# Refining a nanobody against arsenate reductase

The nanobody in this study covers a patch of arsenate reductase from Pseudomonadota that spans a helix, the loop after it and a neighbouring strand, along with residues near the N-terminus. All structures and binding outcomes here come from computation rather than experiment.

Target sequence: MDKMLTIYGIKNCNTMKKAMVWLDQHNVAYDFHDYKKLNISEETLREWAGQVDWTVLLNKAGTTFRRLPQEDKEELTQEKAISLMEQHPSLIKRPVVAQGGKILSIGFKEEEYKKLF

Starting nanobody: EVQLVESGGGLVQPGGSLRLSCAASGFPVENRWMSWVRQAPGKGLEWIGRIGPAGITKYNPSLESLVTISRDNSKNTLYLQMNSLRAEDTATYYCARQAATAGRLDYPYGLDVWGQGTTVTVSS

Backbone model:
């Protein structure tokens, strides 16, 4: 069964650009899933959280997280984090590389991509 | 529902230039690797080049100086600019989408959606 390679993220992001440029330069064909244009379902996020700890998926470093209401930032649980990420895709770490629904990597490190691809 | 439609073909004189268009529907062209391929009468398929989502292009070395691939994401359209055309560039030109399967693809294999083609005739 041929499984689609998908790169998830946000188009206007330096890390995202580095990853996609690396993949294009190394002849790795993929589908780009833009979180902001195509959204991402809570079902998909929950499936990812079954593969990695949800804290690995949550981007707390950016302005989107900092600007959330304080009650949203307190006492985070998996379900609360999934709901926030679905509502605010900038809260999802990027890139997420998956094949057939299986996460291969989160974030971009060239050495990691060389081993995967 | 996924469809590619080429246009812009026709008769052109040797030394002329031509820009072909490929209008895509059913998917964003900026999200996939897209290729141009041509077939001269009585010949096999010849890969021209491709463009990926990051905007990186790669060309058949024998055609690299004659062609430029670009896209307009707001129109969901792929372009092929051809310059200094010669009779041997007479062919049907296709745009095609590459399948996003795992692994490296060093050649134009795995084109999963094709347009119907547009014909270019270079003749004086």
């Amino acid at each position: 069964m041929d499984k689609m390679l998908t790169i998830y993220g946000i188009k206007n992001c330096n890390t995202m650009k580095k990853a996609m440029v690396w993949l294009d330069q190394h002849n790795v064909a993929y589908d780009f899933h833009d979180y902001k244009k195509l959204n991402i379902s809570e079902e998909t996020l929950r499936e990812w959280a079954g593969q990695v700890d949800w804290t690995v998926l949550l981007n707390k470093a950016g302005t989107t997280f900092r600007r959330l209401p304080q009650e949203d930032k307190e006492e985070l649980t998996q379900e609360k984090a999934i709901s926030l990420m679905e509502q605010h895709p900038s809260l999802i770490k990027r890139p997420v590389v998956a094949q057939g629904g299986k996460i291969l990597s989160i974030g971009f490190k060239e050495e990691e991509y060389k081993k995967l691809f | 529902e996924v469809q590619l439609v080429e246009s812009g073909g026709g008769l052109v004189q040797p030394g002329g230039s031509l820009r072909l268009s490929c209008a895509a529907s059913g998917f964003p062209v900026e999200n996939r690797w897209m290729s141009w391929v041509r077939q001269a009468p009585g010949k096999g398929l010849e890969w021209i080049g491709r463009i990926g989502p990051a905007g990186i292009t790669k060309y058949n070395p024998s055609l690299e100086s004659l062609v430029t691939i670009s896209r307009d994401n707001s129109k969901n359209t792929l372009y092929l600019q051809m310059n200094s055309l010669r009779a041997e560039d007479t062919a049907t030109y296709y745009c095609a989408r590459q399948a996003a399967t795992a692994g490296r693809l060093d050649y134009p294999y795995g084109l999963d959606v094709w347009g119907q083609g547009t014909t270019v005739t270079v003749s004086s």

Residues are numbered sequentially along each chain, without an antibody numbering scheme. At the start, the binder's CDR1 meets the target strand at Asp31 and Phe32, CDR2 lies against the helix around Asp24, and CDR3 reaches Leu5 and the loop around Asn27. Each variant is compared with the reference, the best design up to that point.

## 1. A100R

Binder Ala100 rests against target Tyr30 and Asp31 and shares a backbone hydrogen bond with target Leu5. With arginine here, the design ranks far worse. No reliable binding pose emerges, perhaps because the long, charged side chain cannot fit where the backbones approach so closely.

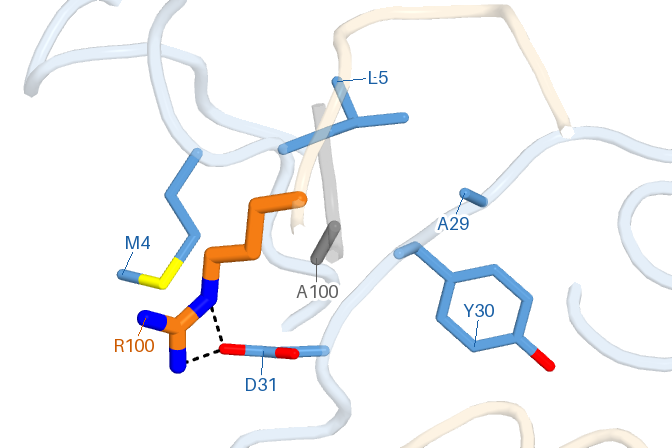
A100R near target Leu5, Tyr30 and Asp31, with the old side chain in gray, the new one in orange and target residues in blue. Dashes in these pictures mark polar contacts in a single prediction; the text goes by what most predictions agree on, which may be fewer bonds.

## 2. A100E and L105S

Ala100 changes again, together with binder Leu105, which touches target Ala29 and pairs its backbone with target Asn27. The predicted loss is large. The model cannot place the binder with confidence, so crowding at position 100 and lost nonpolar contact at 105 both remain possible causes.

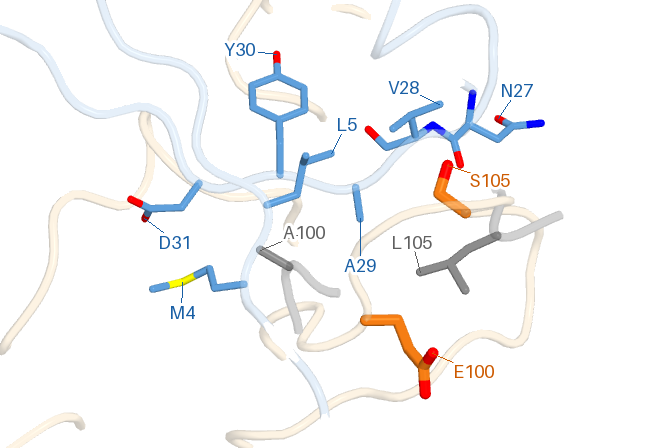
A100E and L105S laid onto the earlier design's pose, near target Leu5, Asn27, Ala29 and Asp31.

## 3. K58F

Binder Lys58 hydrogen-bonds to target Asn27. Phenylalanine ranks better, and this variant becomes the reference. The ring lies against target Gln25 and Asn27, while binder Gly55 gains a backbone hydrogen bond to target Asp24. These additions may outweigh the packing that binder Trp33 loses along the target loop.

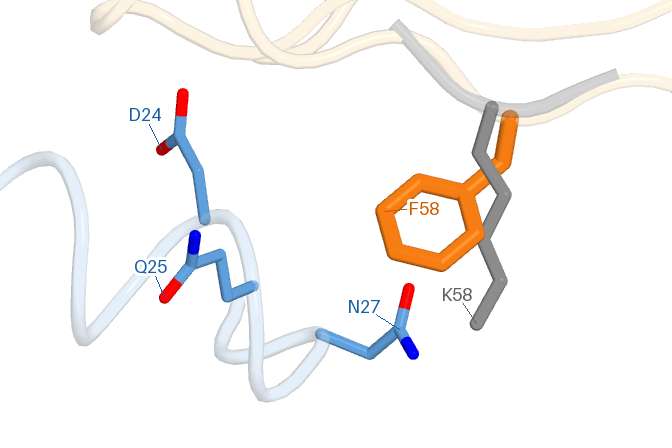
K58F beside target Asp24, Gln25 and Asn27.

## 4. G52A and T101Y

Binder Gly52 only grazes target Asp24, while binder Thr101 sits against target Asp2 and Lys3. Enlarging both is predicted to destabilize the complex severely. There is no dependable pose, so contacts cannot show which substitution is responsible.

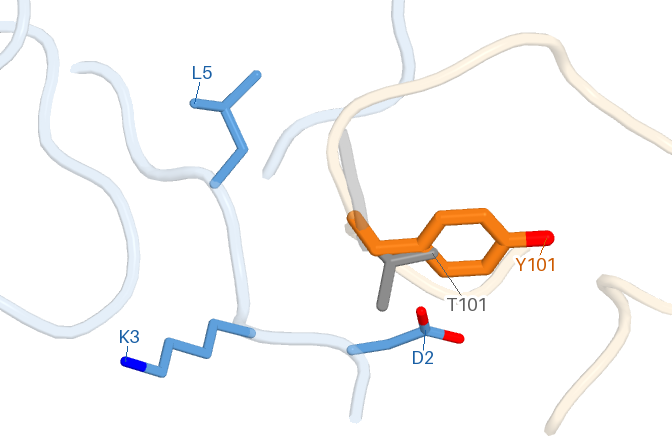
T101Y near target Asp2, Lys3 and Leu5.

## 5. A54M and T101Y

The same tyrosine now accompanies a change at binder Ala54, which touches Met20, Val21 and Asp24 on the target helix. This variant ranks far worse, and its placement is uncertain. Suspicion falls on the bulky tyrosine shared with variant 4, although neither variant isolates it.

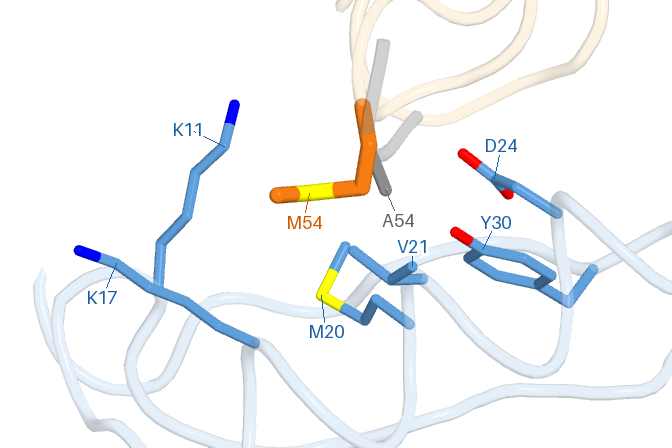
A54M near target Lys17, Met20, Val21 and Asp24.

## 6. G52N and L105D

Binder Gly52 lies just within reach of target Asp24, and binder Leu105 covers target Asn27, Val28 and Ala29. With both made polar, the modelled interface deteriorates sharply. Asn52 hydrogen-bonds to target Asp24 and Tyr30, but binder Ala54 loses its own bond to Asp24, and Asp105 hardly meets the loop. The new bonds probably fail to repay those losses.

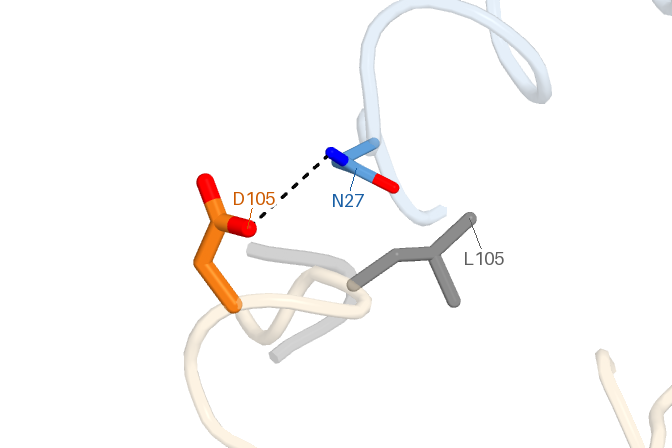
L105D beside target Asn27, with the old binder laid onto the new pose.

## 7. W33M and A54M

Binder Trp33 contacts target Asp24 and hydrogen-bonds to the backbone of target Val28, while binder Ala54 faces the helix. With methionine at both positions, the modelled interaction gets stronger, and both are carried forward.

Met33 touches the target only lightly. Met54 keeps alanine's contacts and extends to target Lys17, and binder Ile56 now meets target Val21. A flexible nonpolar chain plausibly suits this side of the helix, but its contribution cannot be separated from that of removing the tryptophan.

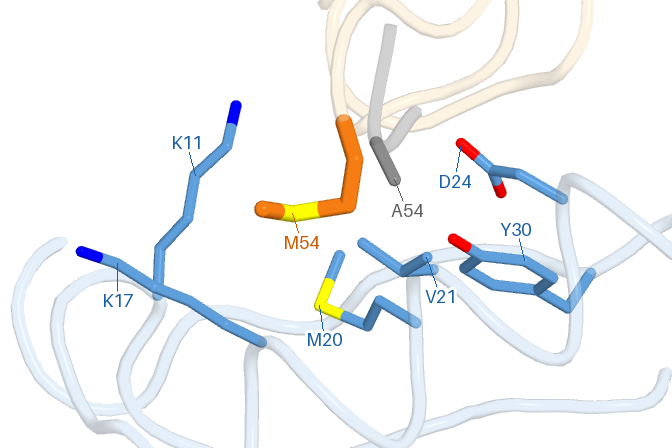
A54M alongside target Lys17, Met20, Val21 and Asp24.

## 8. F58K

In the current reference, binder Phe58 has no persistent contact with the target. Restoring lysine brings a predicted gain and sets a new reference. Lys58 merely brushes target Asn27, and binder Met33 gains contact with target Ala29. The contacts explain little, but once this position stops packing, a charged side chain may tolerate the exposure better than an aromatic ring.

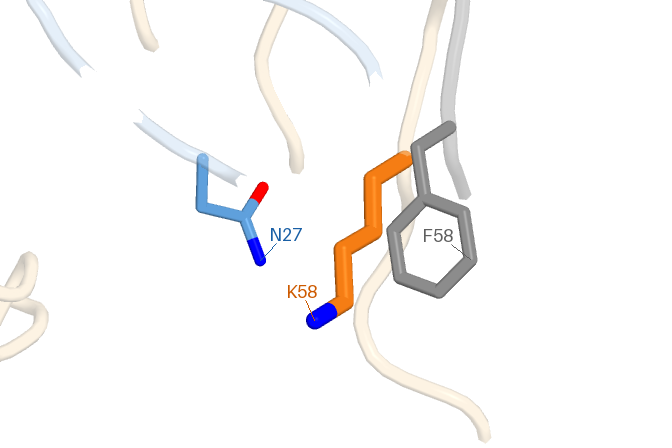
F58K next to target Asn27.

## 9. R32N and T101S

Binder Arg32 forms a salt bridge with target Asp31, and binder Thr101 leans on target Asp2. The shorter replacements rank far worse and yield no trustworthy pose. Asparagine cannot supply the bridge's positive charge, a plausible cause, though serine may also contribute.

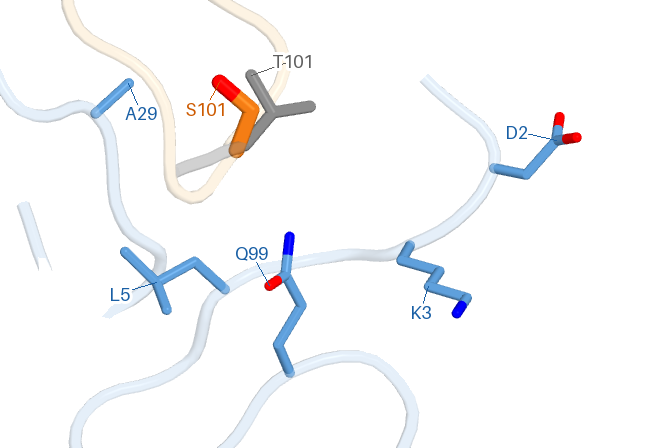
T101S near target Asp2, Lys3 and Gln99.

## 10. R32K and A99N

Arg32, the partner of target Asp31, now changes alongside binder Ala99, which scarcely reaches target Ala29. The result is a large predicted loss. Lys32 keeps the salt bridge and Asn99 stays peripheral, but binder Asn31 loses a hydrogen bond to the backbone of target Phe32. Either substitution may disturb the local fit even though charge is preserved.

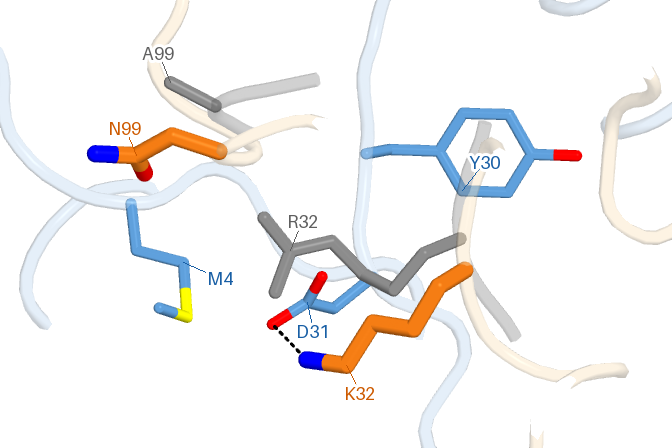
R32K and A99N with target Met4, Tyr30 and Asp31.

## 11. T101E and L105N

Binder Thr101 and Leu105 rest on target Asp2 and Asn27, respectively. Replacing them leaves the ranking essentially unchanged, so the reference stays. Glu101 touches target Lys3 and pairs its backbone with target Ala29, while Asn105 hydrogen-bonds to target Asn27. The new contacts seem to be an even trade for the old.

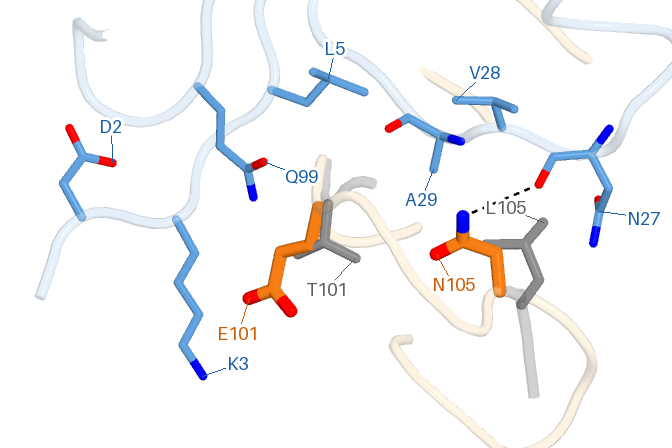
T101E and L105N among target Asp2, Lys3, Asn27 and Ala29.

## 12. P53F

Binder Pro53 sits against target Tyr30. Phenylalanine makes the modelled interaction much weaker. The ring reaches target Met20, Tyr30 and Phe32, but binder Asn31 loses its backbone pairing with Phe32, and binder Arg32 loses its salt bridge. The added bulk, or the loss of proline's rigidity, probably shifts CDR1 away from the target strand.

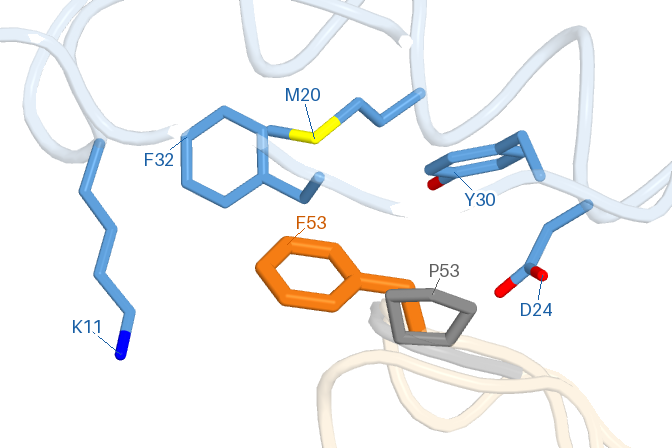
P53F near target Met20, Asp24, Tyr30 and Phe32.

## 13. G52A and A102G

Binder Gly52 has marginal contact with target Asp24, and binder Ala102 touches target Phe117. Exchanging the two residue types is predicted to stabilize the complex, and both substitutions enter the reference.

Ala52 settles against Asp24, Gly102 makes a backbone hydrogen bond with target Ala29, and the backbone of binder Thr101 bonds to target Gln99. A methyl group may fill a small gap while glycine lets CDR3 adjust, though neither effect is isolated. The gain comes despite binder framework residue Arg71 approaching the like-charged target Lys11.

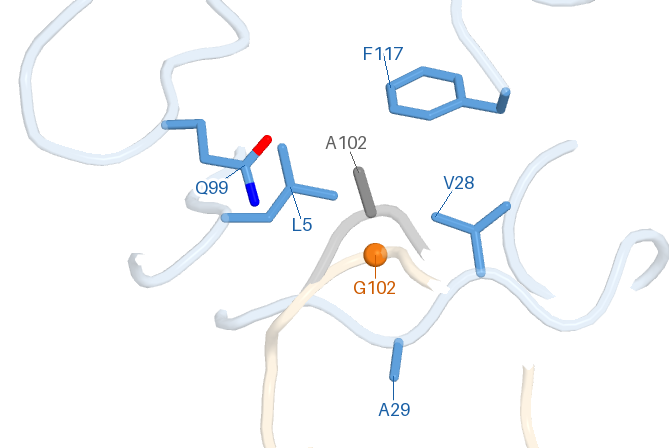
A102G near target Ala29, Gln99 and Phe117.

## 14. I56T and K58S

Binder Ile56 covers target Val21, Asp24 and Gln25, and binder Lys58 now hydrogen-bonds to target Asn27 and the Gln25 backbone. The variant ranks worse. Thr56 just skims Asp24 and Ser58 makes no lasting contact, suggesting that these smaller polar residues cannot cover the same surface.

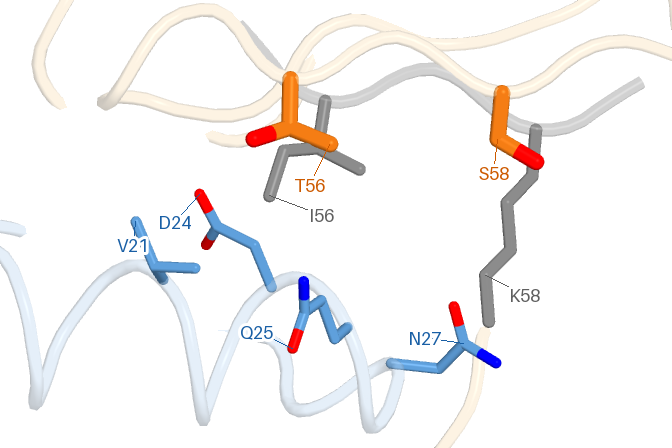
I56T and K58S facing target Val21, Asp24, Gln25 and Asn27.

## 15. M54L and G102E

Binder Met54 spans target Lys17, Met20, Val21 and Asp24, while binder Gly102 pairs with the backbone of target Ala29. After both substitutions, the modelled interface deteriorates. Leu54 reaches target Lys11 but leaves Val21 and Asp24, and Glu102 trades the backbone bond for contact with target Gln99. Leucine's branching or the loss of glycine's flexibility could be responsible.

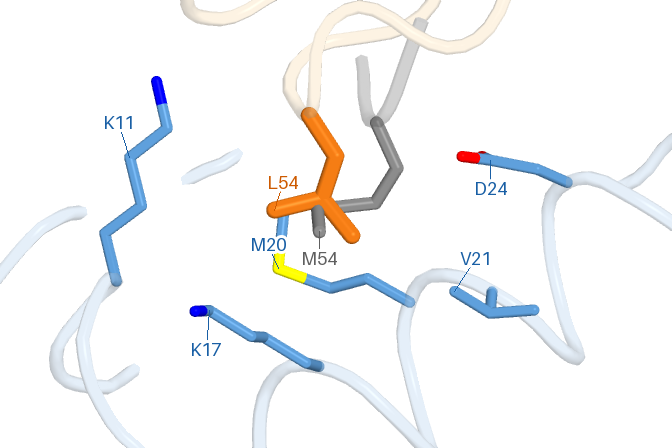
M54L among target Lys11, Lys17, Met20, Val21 and Asp24.

## 16. A100L

Binder Ala100 still bonds to the backbone of target Leu5 and touches target Tyr30 and Asp31. Leucine is predicted to destabilize the complex greatly. It adds contact with target Met4 and Ala29, but the Leu5 bond and the salt bridge from binder Arg32 disappear. Even uncharged bulk appears to wedge the partners apart here.

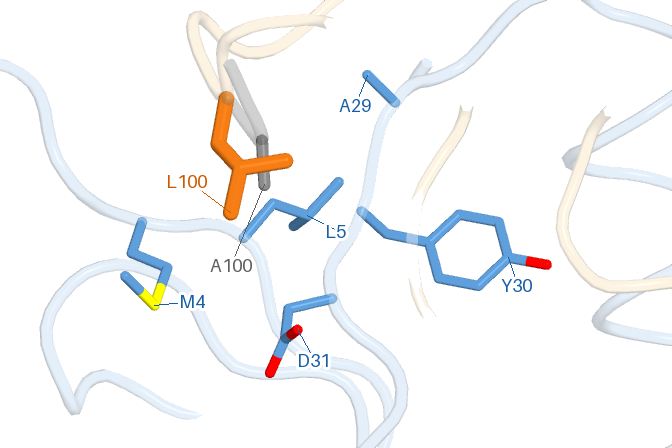
A100L among target Met4, Leu5, Ala29, Tyr30 and Asp31.

## 17. M54Y and A100G

Binder Met54, on the target helix, grows, while binder Ala100, against target Tyr30 and Asp31, shrinks. Together the substitutions rank far worse. Tyr54 hydrogen-bonds to the backbone of target Lys11 but gives up target Asp24. Gly100 keeps the bond to target Leu5 without alanine's packing. Either loss could account for the result.

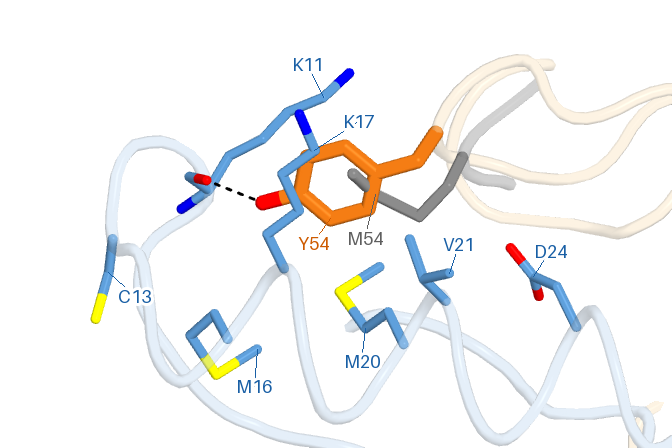
M54Y near target Lys11, Lys17, Met20 and Val21.

## 18. R32H

Binder Arg32 lies against target Asp31 and forms a salt bridge with it. Histidine produces a large predicted loss. A hydrogen bond replaces the bridge, and binder Met54 loses its contact with target Val21 and its backbone bond to target Asp24. The shorter, mostly neutral side chain probably anchors the binder less well.

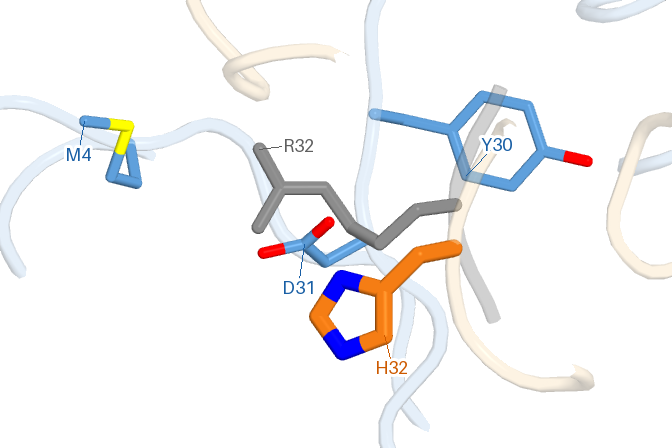
R32H beside target Met4, Tyr30 and Asp31.

## The resulting design

The best design is variant 13, which ranks far better than the start. It carries W33M, G52A, A54M and A102G, with position 58 back at its original lysine.

Final nanobody: EVQLVESGGGLVQPGGSLRLSCAASGFPVENRMMSWVRQAPGKGLEWIGRIAPMGITKYNPSLESLVTISRDNSKNTLYLQMNSLRAEDTATYYCARQAATGGRLDYPYGLDVWGQGTTVTVSS

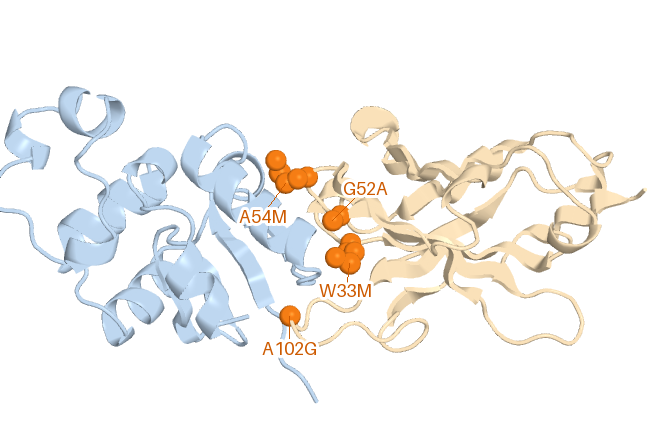
The whole final complex, with the target in pale blue, the binder in pale orange and side chains that differ from the start as orange spheres.

## What this target wants from a binder

Along the target strand, the predictions favor preserving close backbone contact. Binder Asn31 pairs with target Phe32, Arg32 bridges to target Asp31, Pro53 rests on target Tyr30, and the small Ala100 bonds to target Leu5. Binder Glu30, never varied, adds salt bridges to target Lys11 and Lys37.

Against the target helix, they favor nonpolar binder side chains of fitting size: a small Ala52, a flexible Met54 (introduced with Met33) and Ile56. Near the target loop, they favor Gly102, introduced with Ala52, and the long hydrogen-bond donors Arg50 and Lys58, although Arg50 is untested and the preference at 58 depends on its neighbours. Binder positions 101 and 105 tolerate glutamate and asparagine as a pair.

The clearest things to avoid are larger residues at binder position 100, phenylalanine at 53 and histidine at 32. Paired substitutions also cast doubt on tyrosine at 101 and on short polar residues at 56 and 58. In these models, extra local contact seldom pays when it costs the salt bridge or backbone bonds around the target strand.